# Mutating a minibinder against dCTP deaminase

The binder covers a patch of dCTP deaminase where a helix near the N-terminus runs through a loop into a strand. The patch offers acidic side chains, exposed backbone and several hydrophobic residues, with an arginine to one side. All structures and binding changes here are computed, not measured.

Target sequence: MILSKEQILEELESGRLLIDPFDPSLVGAASVDLTVSRYFRRLSLHGGPIDVRQEADYRDYSELVEVAEDGCIEVNPRETILGITREQVGLPDNLCGWFEGRSRFARLGLLVHISAGFMQPGTRNNQVLEISNMAPRPLRLFPGTPLCQFIFQRTAGNTRHQGRYTRQTIDDFRGTSAGPAKT

Starting binder, 68 residues: MSREEARRLFRALRELVKRLKGNPKAGRLERRYQRALRYFEENGFIDEYDMRKLRQFYEFLKYYLENQ

A model of the two together, with the target as the first chain:
Amino acid sequence: MILSKEQILEELESGRLLIDPFDPSLVGAASVDLTVSRYFRRLSLHGGPIDVRQEADYRDYSELVEVAEDGCIEVNPRETILGITREQVGLPDNLCGWFEGRSRFARLGLLVHISAGFMQPGTRNNQVLEISNMAPRPLRLFPGTPLCQFIFQRTAGNTRHQGRYTRQTIDDFRGTSAGPAKT
Amino acid sequence: MSREEARRLFRALRELVKRLKGNPKAGRLERRYQRALRYFEENGFIDEYDMRKLRQFYEFLKYYLENQ
């Protein structure tokens, strides 16, 4: 069952669900909006083909772009960049999650994920966004904008996922495939 | 996270928990605060994930008190 606002707040109250930083104004009827951070990655335009193999790491094929908190980044028509949410989301063993765009931004031609919008139970990470501009004009993204929404669903029973990105933080996103950035 | 940051957060939480007196959820929320504080006092540290949970608890308590 998809959690309504009351159920989301109950999971937050208990600490079973983590959203940090938590802004209660971002809790909707059956979702929570998540905000984009000031950290982005542009996909590399140089080099040969990328081998899509299991060991491939997006950080090897992209360049970090940090913008000021009061600045922005332009996404050119037909460009895909990566962003990462300010919020870390931690799911208990009986919740999975889905993130989607918001219609307000989608109608501008903005995509916030390509095909990997599912978050497994037990995941504790900041969400990487695959941001694509399908509009004919450049789009400007501003740190702090609630670009996507996150929907929570109870699993039948309990389970816990382990994977490469289950603990990925902003520092990992800022770093290389060898390790996180130090701050 | 430094121990000083954790201590500052627990002091801030204590002030919000005091304001819950008379509230229907006060007992449960105070018990959550006390369990977290006891863990910190007994172990001398809180890892990053637990610190995030405490920061969320602080923001939840603020929200809850504002909507009474």

At the start, K25, R28, L29 and R32 on binder helix 2 gather around target E13. Helix 3 supplies the other contacts, running from Y49, beside target L18 and R124, to Y63, beside target L9 and P24. Each candidate is made from the best design so far, the incumbent, and compared with it.

## 1. Y63W

In this binder, Y63W is predicted to leave binding about the same. Tryptophan rests against target L9 and P24 just as tyrosine does, so the larger ring seems to add little. Binder R32 also picks up a contact with target S14. The starting design remains the incumbent.

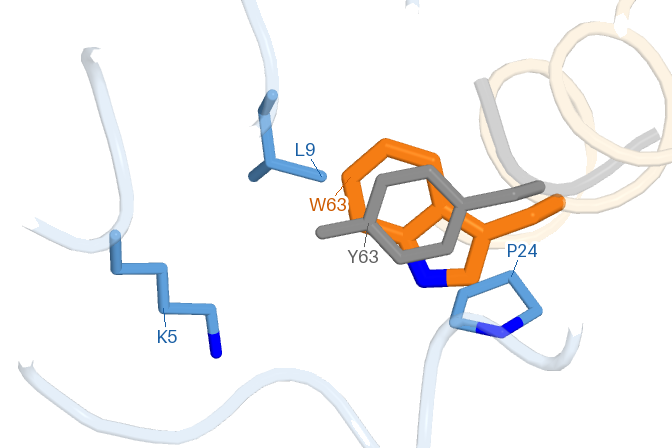
Y63W near target K5, L9 and P24, with the old side chain gray, the new one orange and target residues blue. Dashes in these pictures mark polar contacts in a single prediction; only those that persist from model to model count as bonds in the text.

## 2. Y49E

Per the model, Y49E probably impairs recognition of the target. Tyrosine lies against target L18 and R124, whereas glutamate touches only R124 and forms no salt bridge with it. Binder R52 also ends up near the like charge of R124. A small, charged side chain may suit this partly hydrophobic spot poorly, and the mutation is dropped.

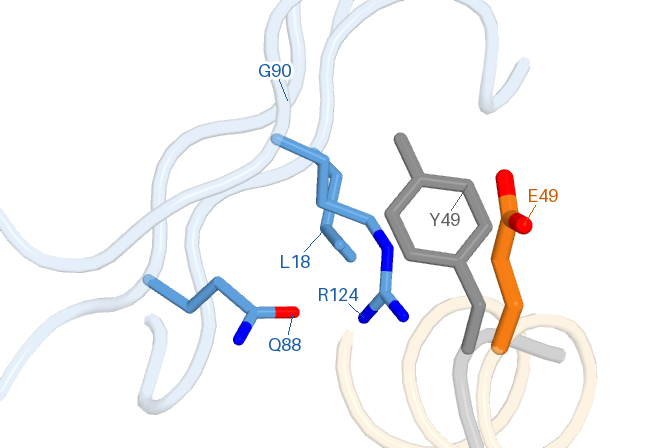
Y49E beside target L18, Q88 and R124.

## 3. Y49V and Q56V

Within the binder, the Y49V and Q56V changes greatly decrease its predicted affinity. Q56, in the middle of helix 3, hydrogen-bonds to the backbone of target L12, L17 and I19. Valine's side chain cannot make these bonds and simply leans on target D20 and F22. V49 keeps target R124 but loses L18. The missing hydrogen bonds are a likely cause, though the two effects cannot be separated. Neither mutation is kept.

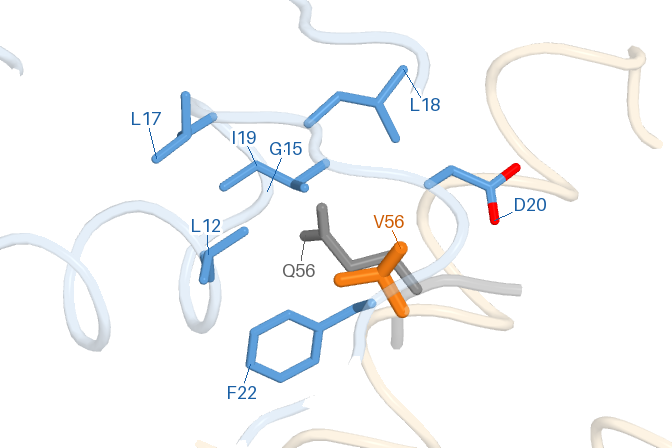
Q56V among target L12, L17, I19, D20 and F22.

## 4. F60Q and Y63D

In this binder, F60Q with Y63D sharply reduces modelled binding. In the incumbent, F60 sits against target E13, and Y63 against target L9 and P24. With both rings replaced by polar groups, the binder cannot be placed reliably. This end of helix 3 may need hydrophobic bulk, and the incumbent stands.

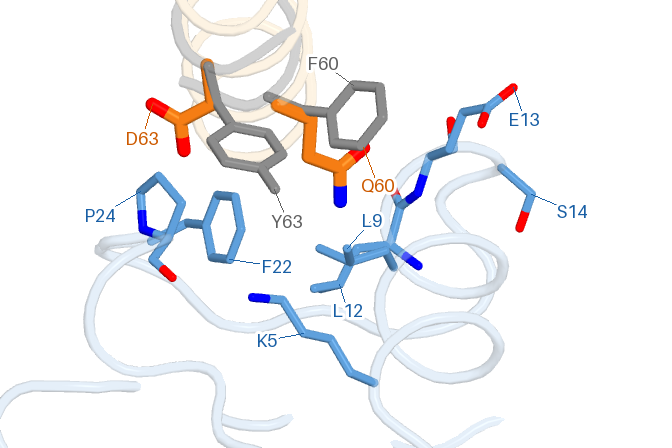
F60Q and Y63D, laid onto the incumbent's pose, near target L9, E13, F22 and P24.

## 5. K53R

Per the model, K53R probably leaves recognition of the target intact. The helix 3 lysine only grazes target G15 and L18, while arginine hydrogen-bonds to the G15 backbone. The extra bond brings no clear benefit, so K53 stays.

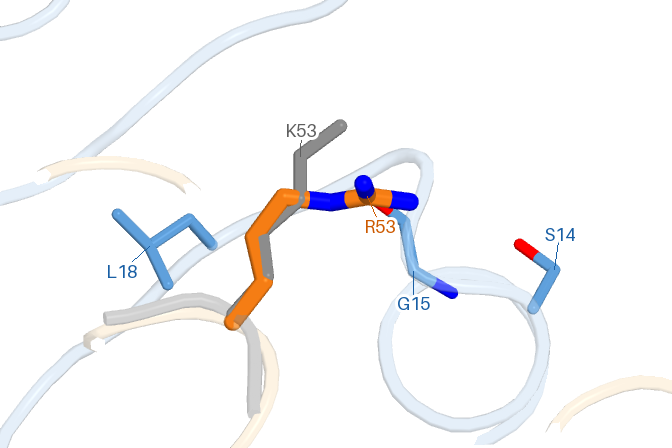
K53R beside target S14, G15 and L18.

## 6. R28Y and Q56W

Within the binder, the R28Y and Q56W changes greatly decrease its expected affinity. No dependable bound arrangement emerges. Tyrosine lacks the charge for R28's salt bridge to target E13, and tryptophan is probably too bulky to meet the target backbone as glutamine does. Either could contribute, and both are discarded.

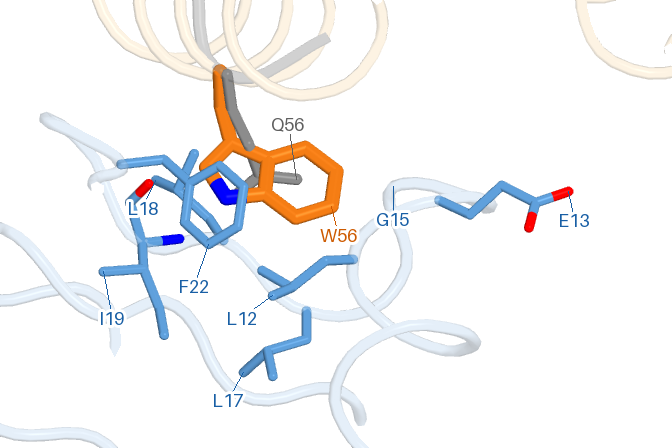
Q56W, laid onto the incumbent's pose, near target L12, L17, I19 and F22.

## 7. Q56L and E59I

In this binder, Q56L with E59I is predicted to reduce binding severely. Both original residues touch target F22, so hydrophobic replacements look plausible, yet the model finds no convincing complex. Leucine is close to glutamine in size but lacks its amide, which again suggests the backbone hydrogen bonds matter. E59I may share the blame, and neither is carried forward.

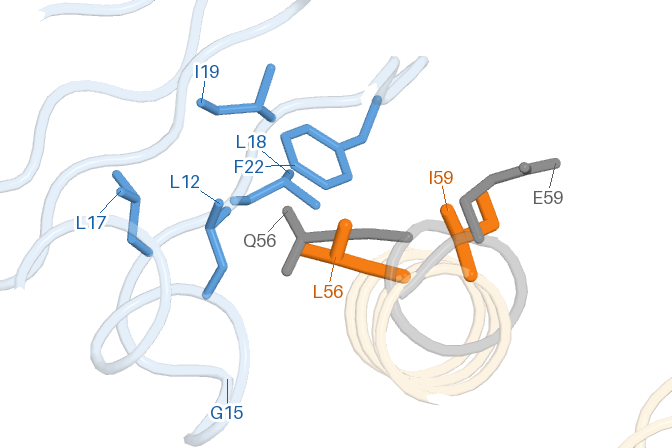
Q56L and E59I near target L12, L17, I19 and F22.

## 8. Q56D

Per the model, Q56D probably impairs recognition of the target, and by a large margin. This mutation alone leaves the binder's placement uncertain. Glutamine both donates and accepts hydrogen bonds, while the shorter, charged aspartate only accepts them and would lie near acidic target D20. Reach and an amide appear essential here, and Q56 stays.

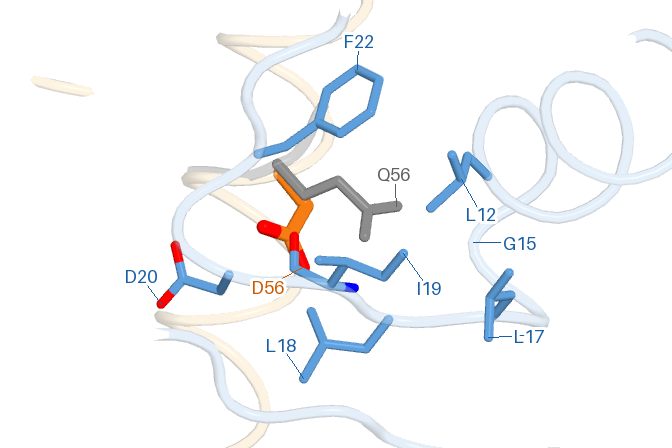
Q56D, laid onto the incumbent's pose, among target L12, L17, I19 and D20.

## 9. Y49E and F60Y

Within the binder, the Y49E and F60Y changes do not appreciably alter its predicted affinity. E49 again loses target L18, but this time forms a salt bridge with target R124. Y60 adds a hydrogen bond to target E13 and reaches target L9. Since Y49E alone is unfavorable, F60Y seems to compensate, perhaps through these new contacts. The incumbent is unchanged.

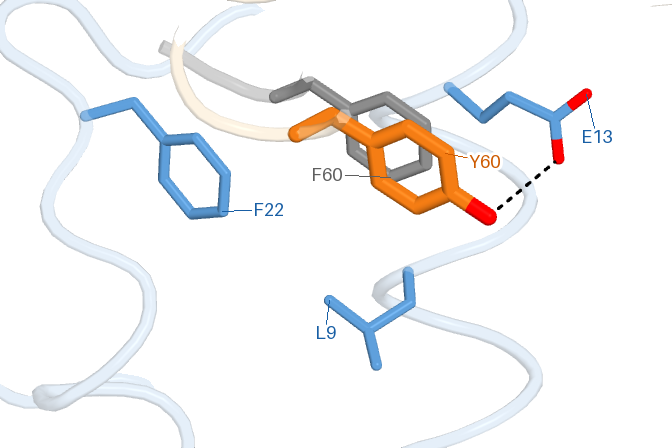
F60Y beside target L9, E13 and F22.

## 10. R55W

In this binder, R55W reduces computed binding. The helix 3 arginine forms a salt bridge with target D20, whereas tryptophan finds no lasting partner. Binder Y64 gains a hydrogen bond to target E13, but this apparently does not repay the lost charge pair. R55 is retained.

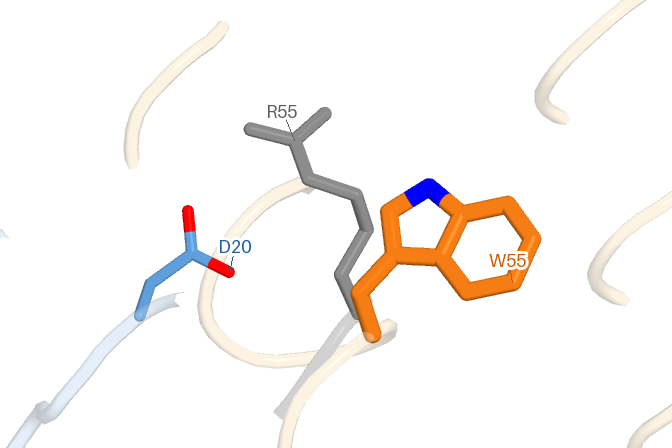
R55W near target D20.

## 11. K25R and G27E

Per the model, K25R with G27E probably enhances recognition of the target. On helix 2, R25 keeps lysine's packing and salt bridge with target E13. Position 27 makes no stable target contact before or after, and binder R28 loses its bridge to E13, so the contacts do not explain the gain. Replacing glycine may steady the helix, but neither mutation is tested alone. This candidate becomes the incumbent.

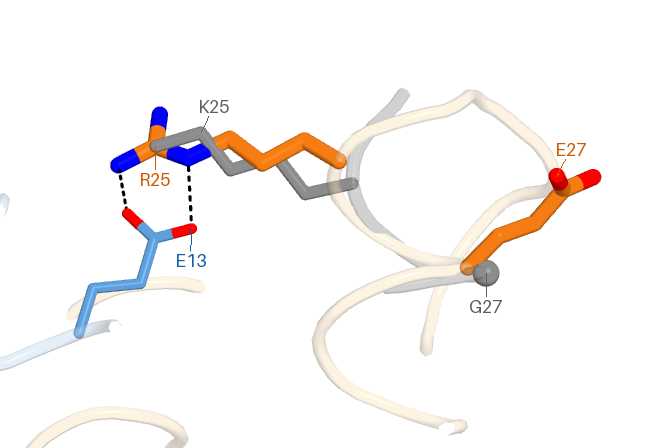
K25R and G27E, shown with target E13.

## 12. Y49L

Within the binder, the Y49L change increases its predicted affinity. Leucine stays against target R124 and gives up target L18, while neighboring binder E48 gains a salt bridge to R124. As with Y49E, binder R52 approaches R124, so neither that repulsion nor the lost L18 contact explains the opposite outcomes. A compact hydrophobic side chain may simply fit the arginine's aliphatic stem better. Y49L joins the incumbent.

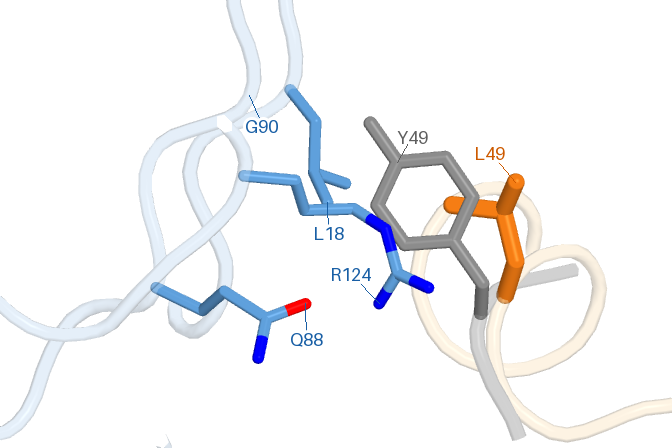
Y49L beside target L18, Q88 and R124.

## 13. F60L and Y63W

In this binder, F60L with Y63W boosts modelled binding. L60 keeps the incumbent's contacts with target E13 and F22 and adds target L12, while W63 holds target P24 but leaves L9. The charge pairs also shift: binder R25 moves from target E13 to E6, binder R28 bridges both, and binder E48 loses target R124.

Y63W alone makes little difference in the starting design, which hints that leucine's fit matters, but the mutations may also work together. Both are carried forward.

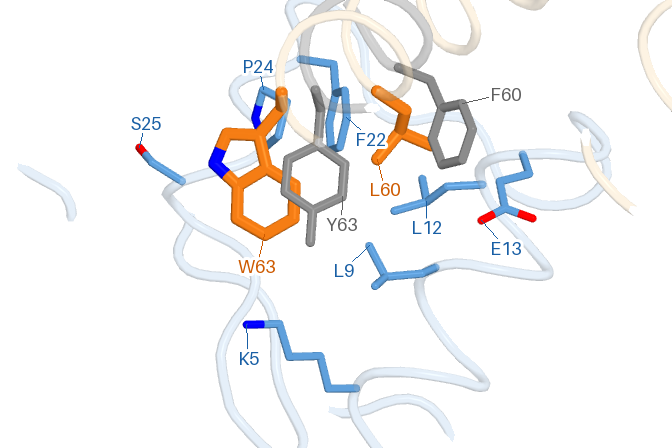
F60L and Y63W among target L9, L12, E13, F22 and P24.

## 14. R32K and R52I

Per the model, R32K with R52I probably impairs recognition of the target. K32 still touches target E13 and S14 but lacks arginine's hydrogen bonds to their backbone. I52 stays against target L18 and D20 but loses the salt bridge to D20 and a hydrogen bond to target Q88. These polar losses seem to outweigh both relief from the charge of target R124 and a restored bridge from binder R55 to D20. The incumbent stands.

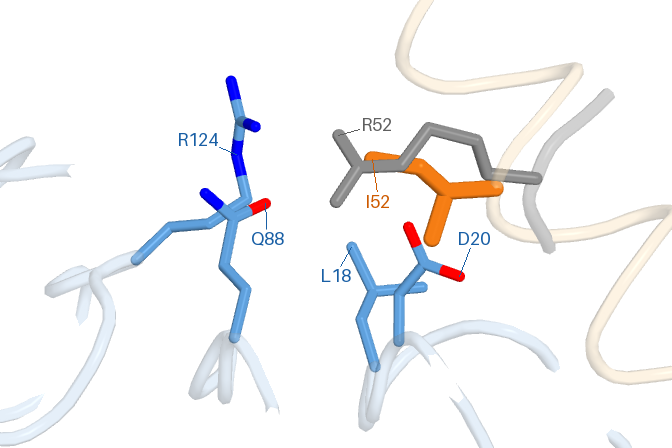
R52I beside target L18, D20, Q88 and R124.

## 15. R25K and L49Y

Within the binder, the R25K and L49Y changes decrease its expected affinity. Both restore starting residues. K25 keeps the salt bridge to target E6, Y49 regains target L18, and binder K53 adds a hydrogen bond to the backbone of target G15. The contacts therefore do not account for the decline, although it agrees with the earlier preference for leucine at position 49. Neither reversal is kept.

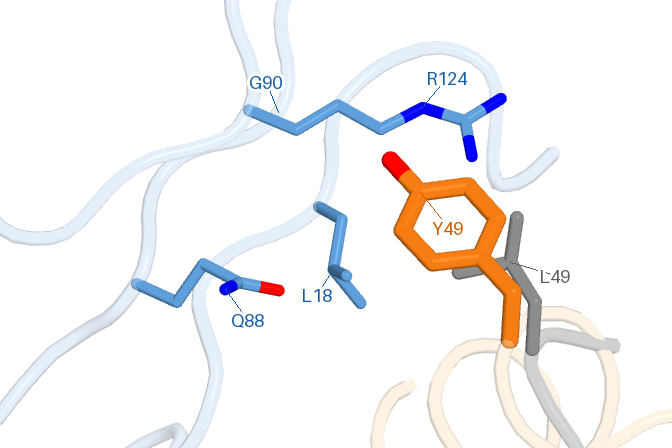
L49Y beside target L18, Q88 and R124.

## The final design and what the target wants

The best design is candidate 13, which carries K25R, G27E, Y49L, F60L and Y63W. It is predicted to bind far better than the start, and its interface is modelled with confidence.

Final sequence: MSREEARRLFRALRELVKRLKGNPRAERLERRYQRALRYFEENGFIDELDMRKLRQFYELLKWYLENQ

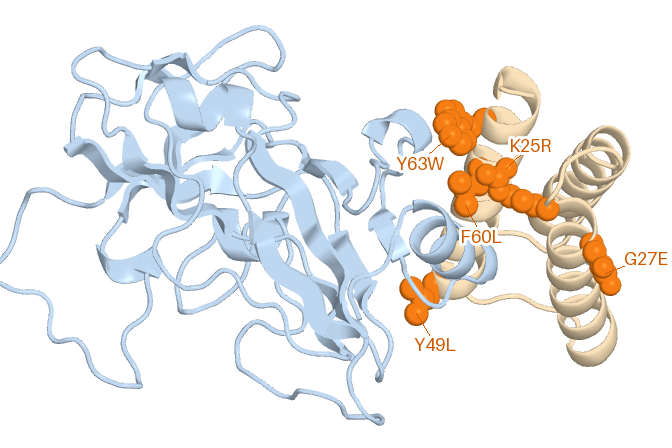
The final complex, with the target pale blue, the binder pale orange and side chains that differ from the start as orange spheres.

Above all, the predictions favor glutamine at binder position 56, where its amide meets the backbone of target L12, L17 and I19. Every candidate that replaces it fares far worse. On either side, they favor hydrophobic packing: leucine at 49 against target R124, and leucine at 60 against target L12, E13 and F22, paired with tryptophan at 63 over target P24. Binder Y64 completes this end by touching target L9 and hydrogen-bonding to E13.

The predictions also favor arginines facing the acidic surface. Binder R25 and R28 pair with target E6, and R28 with E13 as well. Binder R32 reaches the backbone of target E13 and S14, while binder R52 engages target D20 and Q88. Support for these arginines comes from paired mutations, so their individual worth is uncertain.

They argue against polar replacements at 60 and 63 together, glutamate alone at 49, and tryptophan in place of R55, even though R55's salt bridge is absent from the final interface. A larger ring or an extra contact does not by itself improve predicted binding.